Biochemist: The target is ribosomal silencing factor RsfS from a Bacteroidota bacterium: MVNEAENDSRQLVDAVVAAMEDKKGLDILFIDFSGMPNTVARYFVICHGNSNTHVNTLADGVIDGARIKTGFKPWNKEGYENAEWILLDYADVVVHIFQETARRFYNLEELWADMEVTKVESKQ

The starting nanobody, numbered sequentially like the target, is: QVQLQESGGGLVQAGGSLRLSCAASGISISDKVLAWYRQTPGKQRERIAIITLGGYALYVDSVKGRFTISRDDAKNTMYLQMNSLIPEDTAVYYCNLLLVENGEPTEFWGRGTQVTVSS

Predicted starting complex, target first:
């Protein structure tokens, strides 16, 4: 049975993904940690942009879109200065927006390859 | 010139603890992502922990719950607290900083510090 806190977190994931799609985020996916004991987050949502400007636009779009649809604001945000890796911390949901070179270098999704991963298919 | 220097390694019995330090000079760490790697002889260097410029930490499963990465930007130093050590943790530990300029990544590495865990 999904409790209200888990339902709110999934609604936030859906809003983040929609905002990423709206701002043409690349290779969007999310990782579900719900089955992992002692997890510090329930979800990561990951995408990349093709420039520092695109990464900043994605981050702003996520903040605006999530606020409009869910009312949630990030508790912390970081990485805007160089836009190599922007992190938006919503506590149970953590959003990671990379430039492609940083995404390949850090390769976060391979660290948790055993977790349930949902890749968001690009339409067209 | 950017330099990274690790310290705090040594010999420790299984179940013990060590705290590694990585002091940076020639660059401020305050807006940089930092990492700890380790390498055993004959194997590829393995990234075991990442800390973001805001202090968000990520770990590989083999060290999660036992190791804690942290940073002190005022001292320009990164740390790795290693608890509940096992012989499989024996390795040379390296600190790492990534700088991206004009779309080109440059990695800076320390010289490494040896950690040896005995039974």

Structural biologist: All structures and outcomes here come from computer predictions, not measurements.

Biochemist: The first step is L53A in CDR2, where the leucine rests against target Glu78. What happens?

Structural biologist: It is expected to enhance affinity, so this becomes the reference, the design later edits build on. Ala53 only grazes Glu78. A large hydrophobic group may gain little beside a carboxylate.

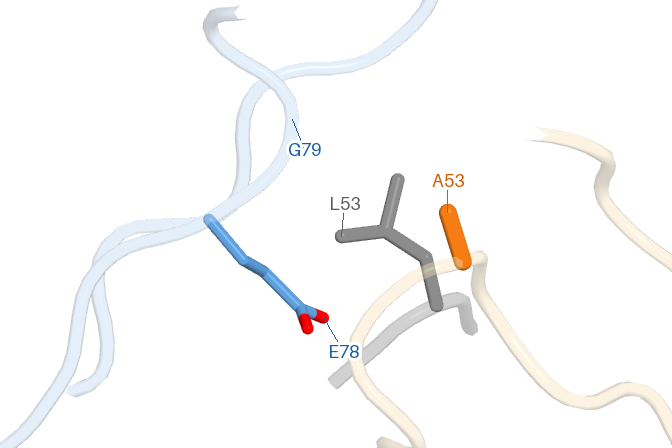
L53A near target Glu78 and Gly79, with the old side chain gray, the new one orange and target residues blue. Each close-up shows one of several predicted models, with close polar atoms joined by dashes; the text follows the consensus of the predictions, so the two can differ.

Biochemist: Next come G55R and Y59R in CDR2. Gly55 brushes target Glu78, and Tyr59 brushes target Trp112.

Structural biologist: The pair is expected to reduce affinity, so the reference stays. The complex cannot be modelled reliably, leaving the cause open.

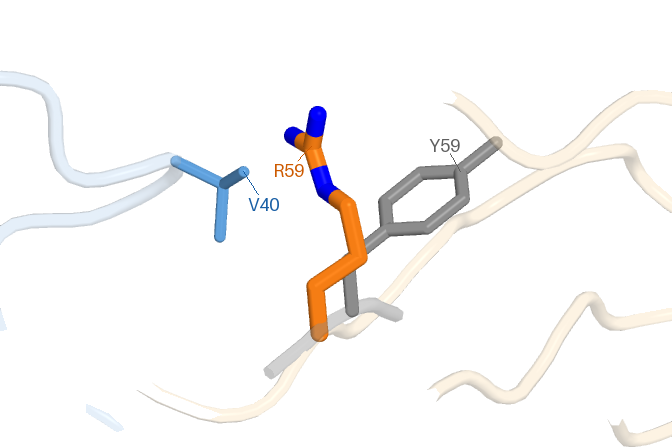
Y59R near target Val40.

Biochemist: What about Y56F with V100P? Tyr56 in CDR2 lies against target Leu87 and Val94, and Val100 in CDR3 against target Glu84.

Structural biologist: They are expected to reduce affinity sharply, and the binder's placement becomes uncertain. Losing the hydroxyl could matter, as could proline constraining CDR3.

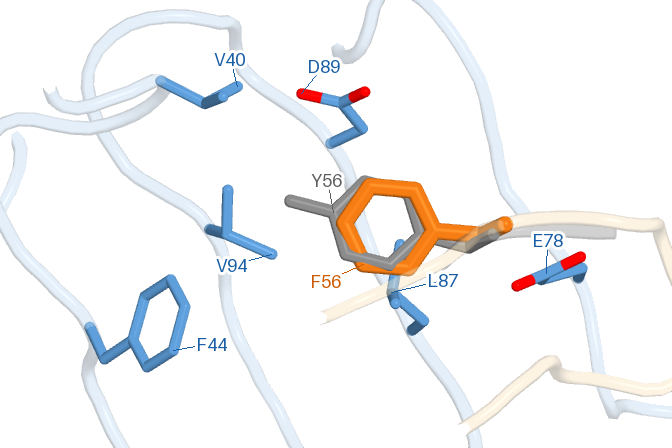
Y56F overlaid on the earlier design's pose, near target Leu87, Asp89 and Val94.

Biochemist: And Y56G, at that same patch, with E107F in CDR3, where the glutamate meets target Phe105?

Structural biologist: Again, expect a large reduction in affinity. No dependable pose emerges. Glycine would leave target Leu87 and Val94 uncovered, but either edit could be responsible.

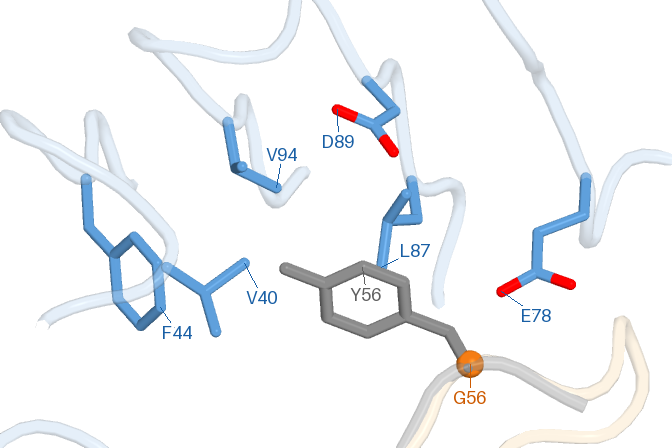
Y56G overlaid on the earlier design's pose, near target Phe44, Leu87 and Val94.

Biochemist: Now V33P and N102D. Val33 in CDR1 touches target Trp85 and Tyr106, while Asn102 in CDR3 has no lasting partner.

Structural biologist: This step is expected to enhance affinity greatly and becomes the reference. Pro33 keeps both aromatic contacts, and Asp102 stays free. Binder Asp31 now rests on target Glu81 and hydrogen-bonds to the backbone of Glu81 and Asn82. Proline may hold CDR1 in a helpful shape, though the edits' contributions cannot be separated.

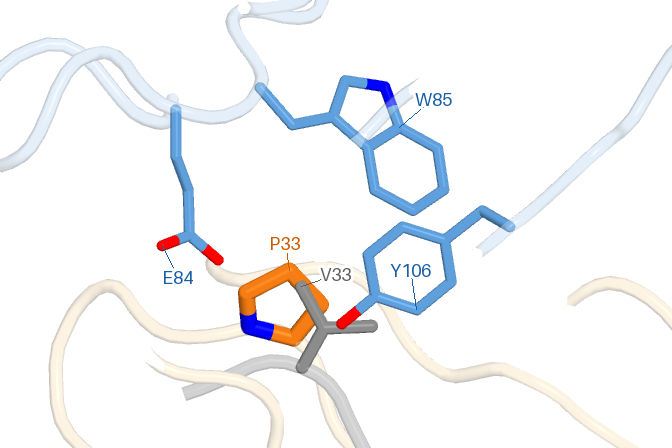
V33P near target Trp85 and Tyr106.

Biochemist: Asp31 also touches target Gly79, and its charge sits near Glu81's. What does D31I do?

Structural biologist: It is expected to reduce affinity severely. Ile31 still touches Glu81, but the hydrogen bonds vanish, and binder Asn96 and Leu98 lose target Phe105 and Ala102, respectively. Those polar bonds apparently outweigh any repulsion between the acids.

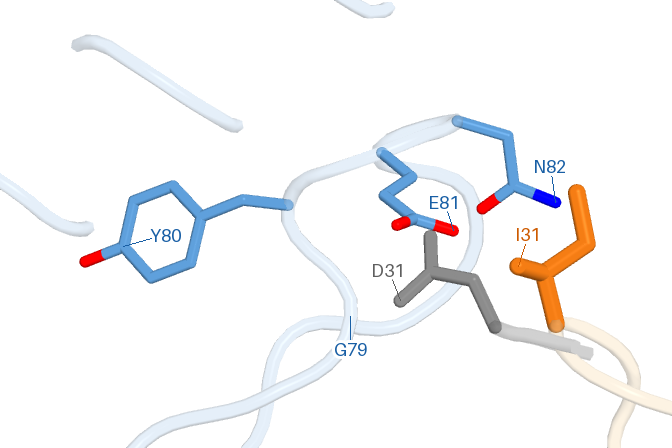
D31I near target Gly79, Glu81 and Asn82.

Biochemist: Then G54L and G55P? The backbone of Gly54 hydrogen-bonds to target Glu78, which Gly55 skims.

Structural biologist: A steep reduction in affinity is expected. Leu54 keeps the bond and contacts target Asn76 and Glu78, while Pro55 has no stable partner. Binder Tyr56 gains target Phe44, but Asp31 loses bonds to target Glu81 and Asn82. This turn may need glycine's backbone freedom.

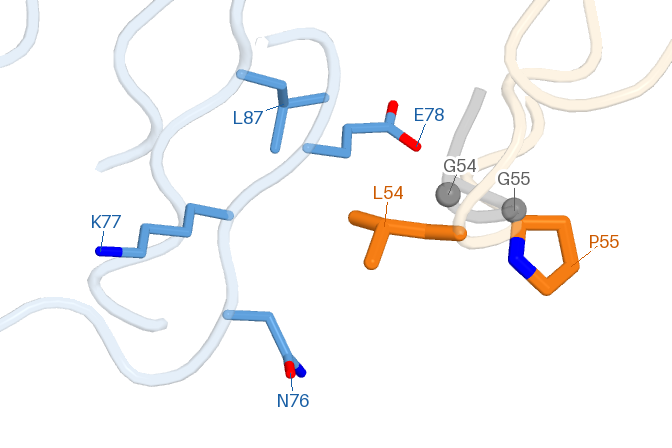
G54L and G55P near target Asn76 and Glu78.

Biochemist: Consider L58V with P105Y. Leu58 in CDR2 nestles among target Phe44, Leu108 and Trp112, and Pro105 in CDR3 touches target Thr101.

Structural biologist: These are expected to reduce affinity heavily, with no trustworthy arrangement to inspect. Valine may fill the hydrophobic patch poorly, or CDR3 may miss its proline.

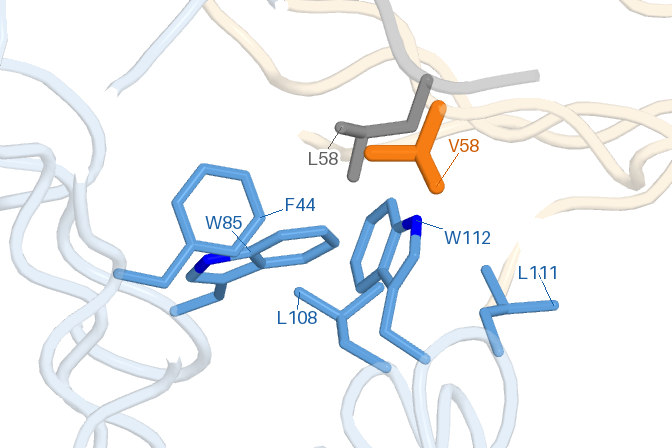
L58V near target Phe44, Leu108 and Trp112.

Biochemist: How about Y59I and L98G? Tyr59 now has no persistent contact, while Leu98 in CDR3 lies on target Ala102, Phe105 and Tyr106.

Structural biologist: Together they are expected to enhance affinity, giving a new reference. Ile59 just brushes target Trp112, and Gly98's backbone hydrogen-bonds to Tyr106. In the binder framework, Arg47 gains target Leu111 and a bond to the backbone of target Asn107, while Asp61 reaches target Met36. Binder Asp31 loses bonds to target Glu81 and Asn82. Removing the leucine may let the binder settle differently against the helical surface.

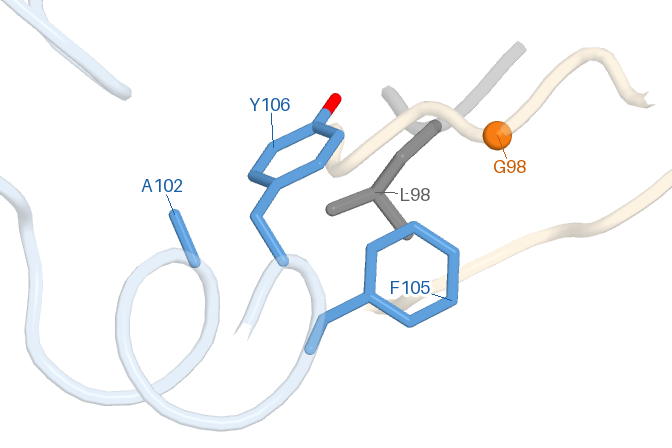
L98G near target Ala102, Phe105 and Tyr106.

Biochemist: Next, Y56E with L58V. Tyr56 covers target Leu87 and Val94, and Leu58 meets target Phe44, Trp85 and Leu108.

Structural biologist: The expected effect is a major reduction in affinity. Glu56 keeps Leu87 but loses Val94 and approaches target Asp89. Val58 keeps Phe44, otherwise shifting to target Leu111 and Trp112, and binder Thr52 gains Leu87. Charge repulsion and altered hydrophobic packing could both contribute.

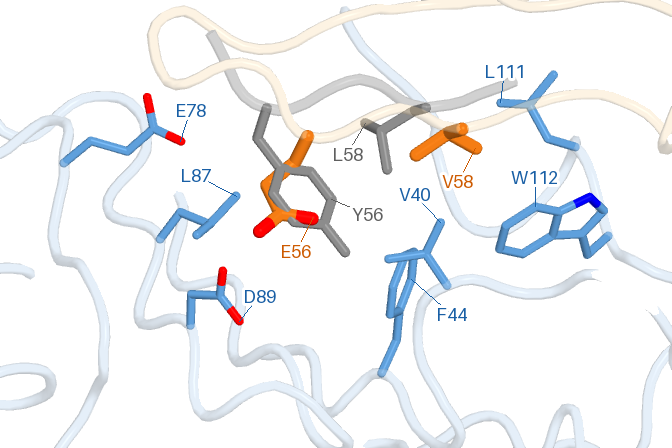
Y56E and L58V near target Phe44, Leu87, Asp89 and Trp112.

Biochemist: What of G54T and I59S? Gly54 has its backbone bond to target Glu78, and Ile59 grazes target Trp112.

Structural biologist: They are expected to reduce affinity substantially. Thr54 keeps that bond and adds side-chain bonding and packing with Glu78. Ser59 still grazes Trp112, but binder Leu58 loses target Trp85. A side chain at 54 may strain the turn, although Ser59 could share the blame.

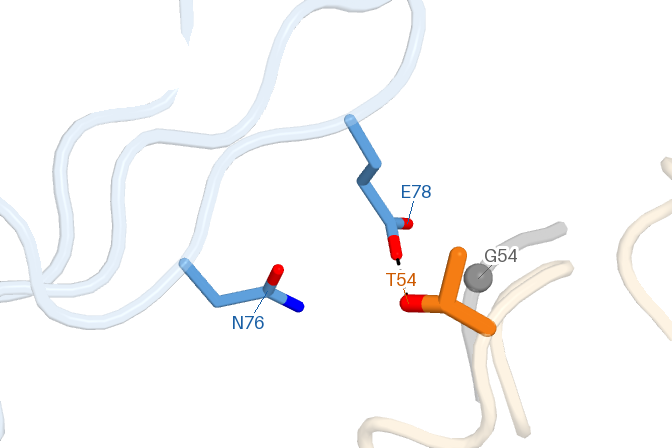
G54T near target Asn76 and Glu78.

Biochemist: And G54S, again beside target Glu78, with P105R, where the proline now touches target Phe105?

Structural biologist: Here too, a large reduction in affinity is expected. Ser54 bonds to Glu78 through both backbone and side chain, and Arg105 retains Phe105. The contacts don't explain the loss, though it fits a preference for glycine at 54.

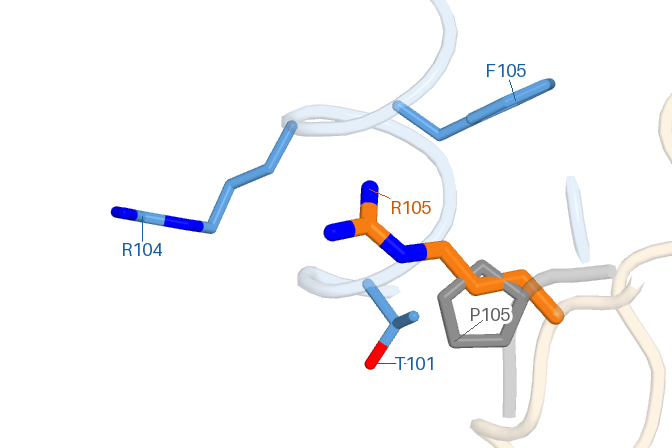
P105R near target Thr101, Arg104 and Phe105.

Biochemist: What does G103Y do? This CDR3 glycine lightly contacts target Glu84 and Thr101.

Structural biologist: It is expected to leave affinity about unchanged, so the reference stands. Tyr103 reaches target Gln99, and binder Ile50 gains target Trp85. The loop seems to accommodate a ring here without benefiting.

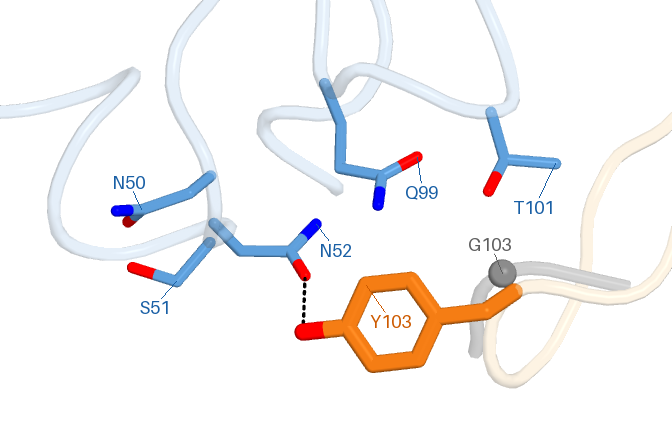
G103Y near target Gln99 and Thr101.

Biochemist: Now E101H and E107F in CDR3. Glu101 skims target Glu84, and Glu107 leans on target Phe105.

Structural biologist: The combination is expected to reduce affinity markedly, and its pose is unresolved. E107F has appeared in another large loss, which makes it suspect without isolating it.

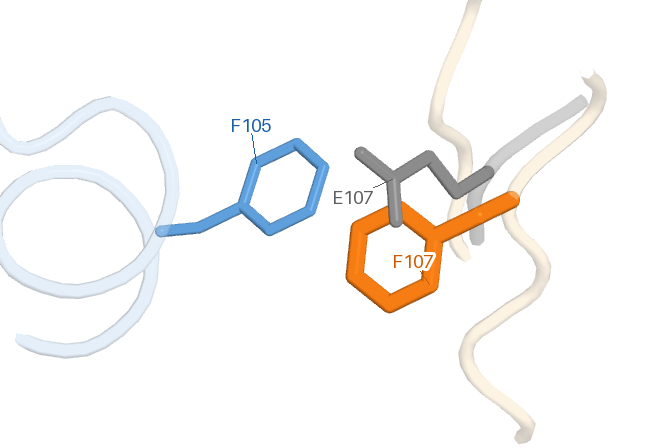
E107F overlaid on the earlier design's pose, near target Phe105.

Biochemist: And E101D alone, shortening that side chain beside target Glu84?

Structural biologist: Essentially no change in affinity is expected, and the edit is not kept. Asp101 has no lasting contact. Binder Ile50 gains target Trp85, while Gly98 loses its bond to target Tyr106 and Val100 leaves Glu84. These shifts may be minor or may offset each other.

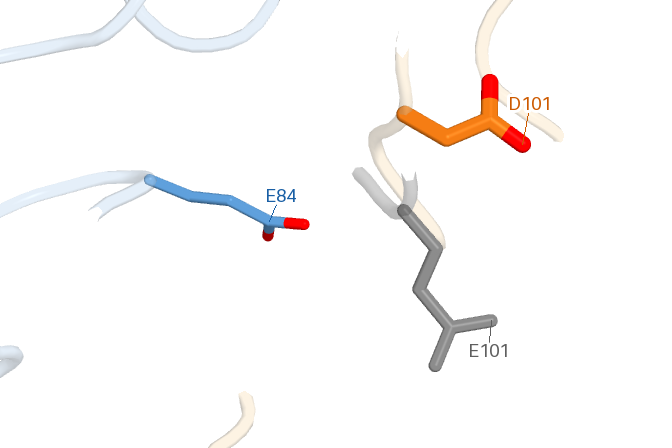
E101D near target Glu84.

Biochemist: What about G98I, where the glycine backbone bonds to target Tyr106?

Structural biologist: It is expected to reduce affinity. Ile98 trades that bond for packing on target Phe105 and Tyr106. Binder Val100 loses target Ala102 and Phe105. Binder Arg47 shifts from target Leu111 toward Phe105 and Tyr106, and Asp31 regains target Glu81. As with leucine, bulk at 98 may keep neighbouring residues from their preferred contacts.

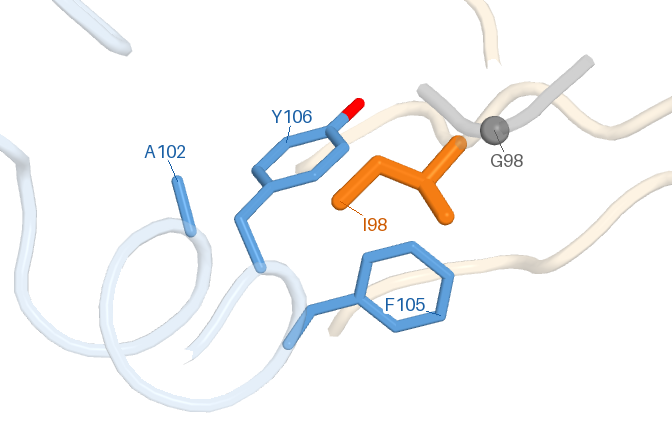
G98I near target Ala102, Phe105 and Tyr106.

Biochemist: Which design comes out best overall?

Structural biologist: The reference carrying V33P, L53A, Y59I, L98G and N102D. Its interface is confidently modelled, and it is expected to enhance affinity greatly over the start: QVQLQESGGGLVQAGGSLRLSCAASGISISDKPLAWYRQTPGKQRERIAIITAGGYALIVDSVKGRFTISRDDAKNTMYLQMNSLIPEDTAVYYCNLGLVEDGEPTEFWGRGTQVTVSS

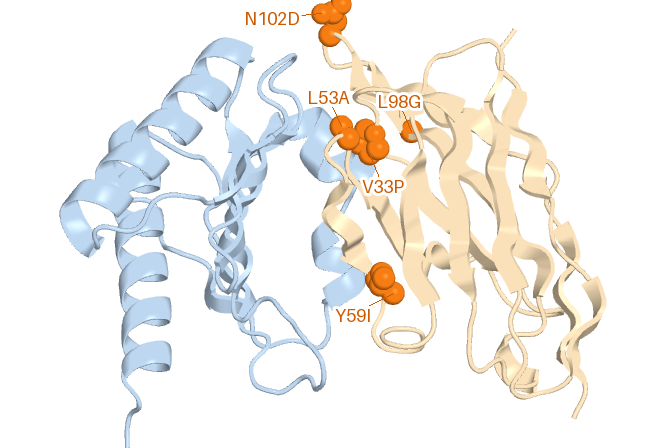
The final complex, with the target pale blue, the binder pale orange and side chains differing from the start as orange spheres.

Biochemist: So what does this target want from a binder?

Structural biologist: The predictions favor hydrophobic cover for its strands and helices. Binder Pro33 meets target Trp85 and Tyr106, Tyr56 covers target Leu87 and Val94, and Leu58 sits among target Phe44, Trp85 and Leu108. Binder Val100, Pro105 and Glu107 gather around target Phe105.

Polar contacts complete the interface: binder Thr52 and Gly54 bond to target Glu78, Arg47 to the backbone of target Tyr106 and Asn107, and Gly98 to Tyr106. Small residues are favored at binder positions 53 and 98, and aspartate over isoleucine at 31, while 101 and 103 tolerate some change.

Avoid bulk at 98. Be wary, too, of replacing binder Gly54 or Tyr56, shortening Leu58, or putting phenylalanine at 107, though that evidence comes only from paired edits.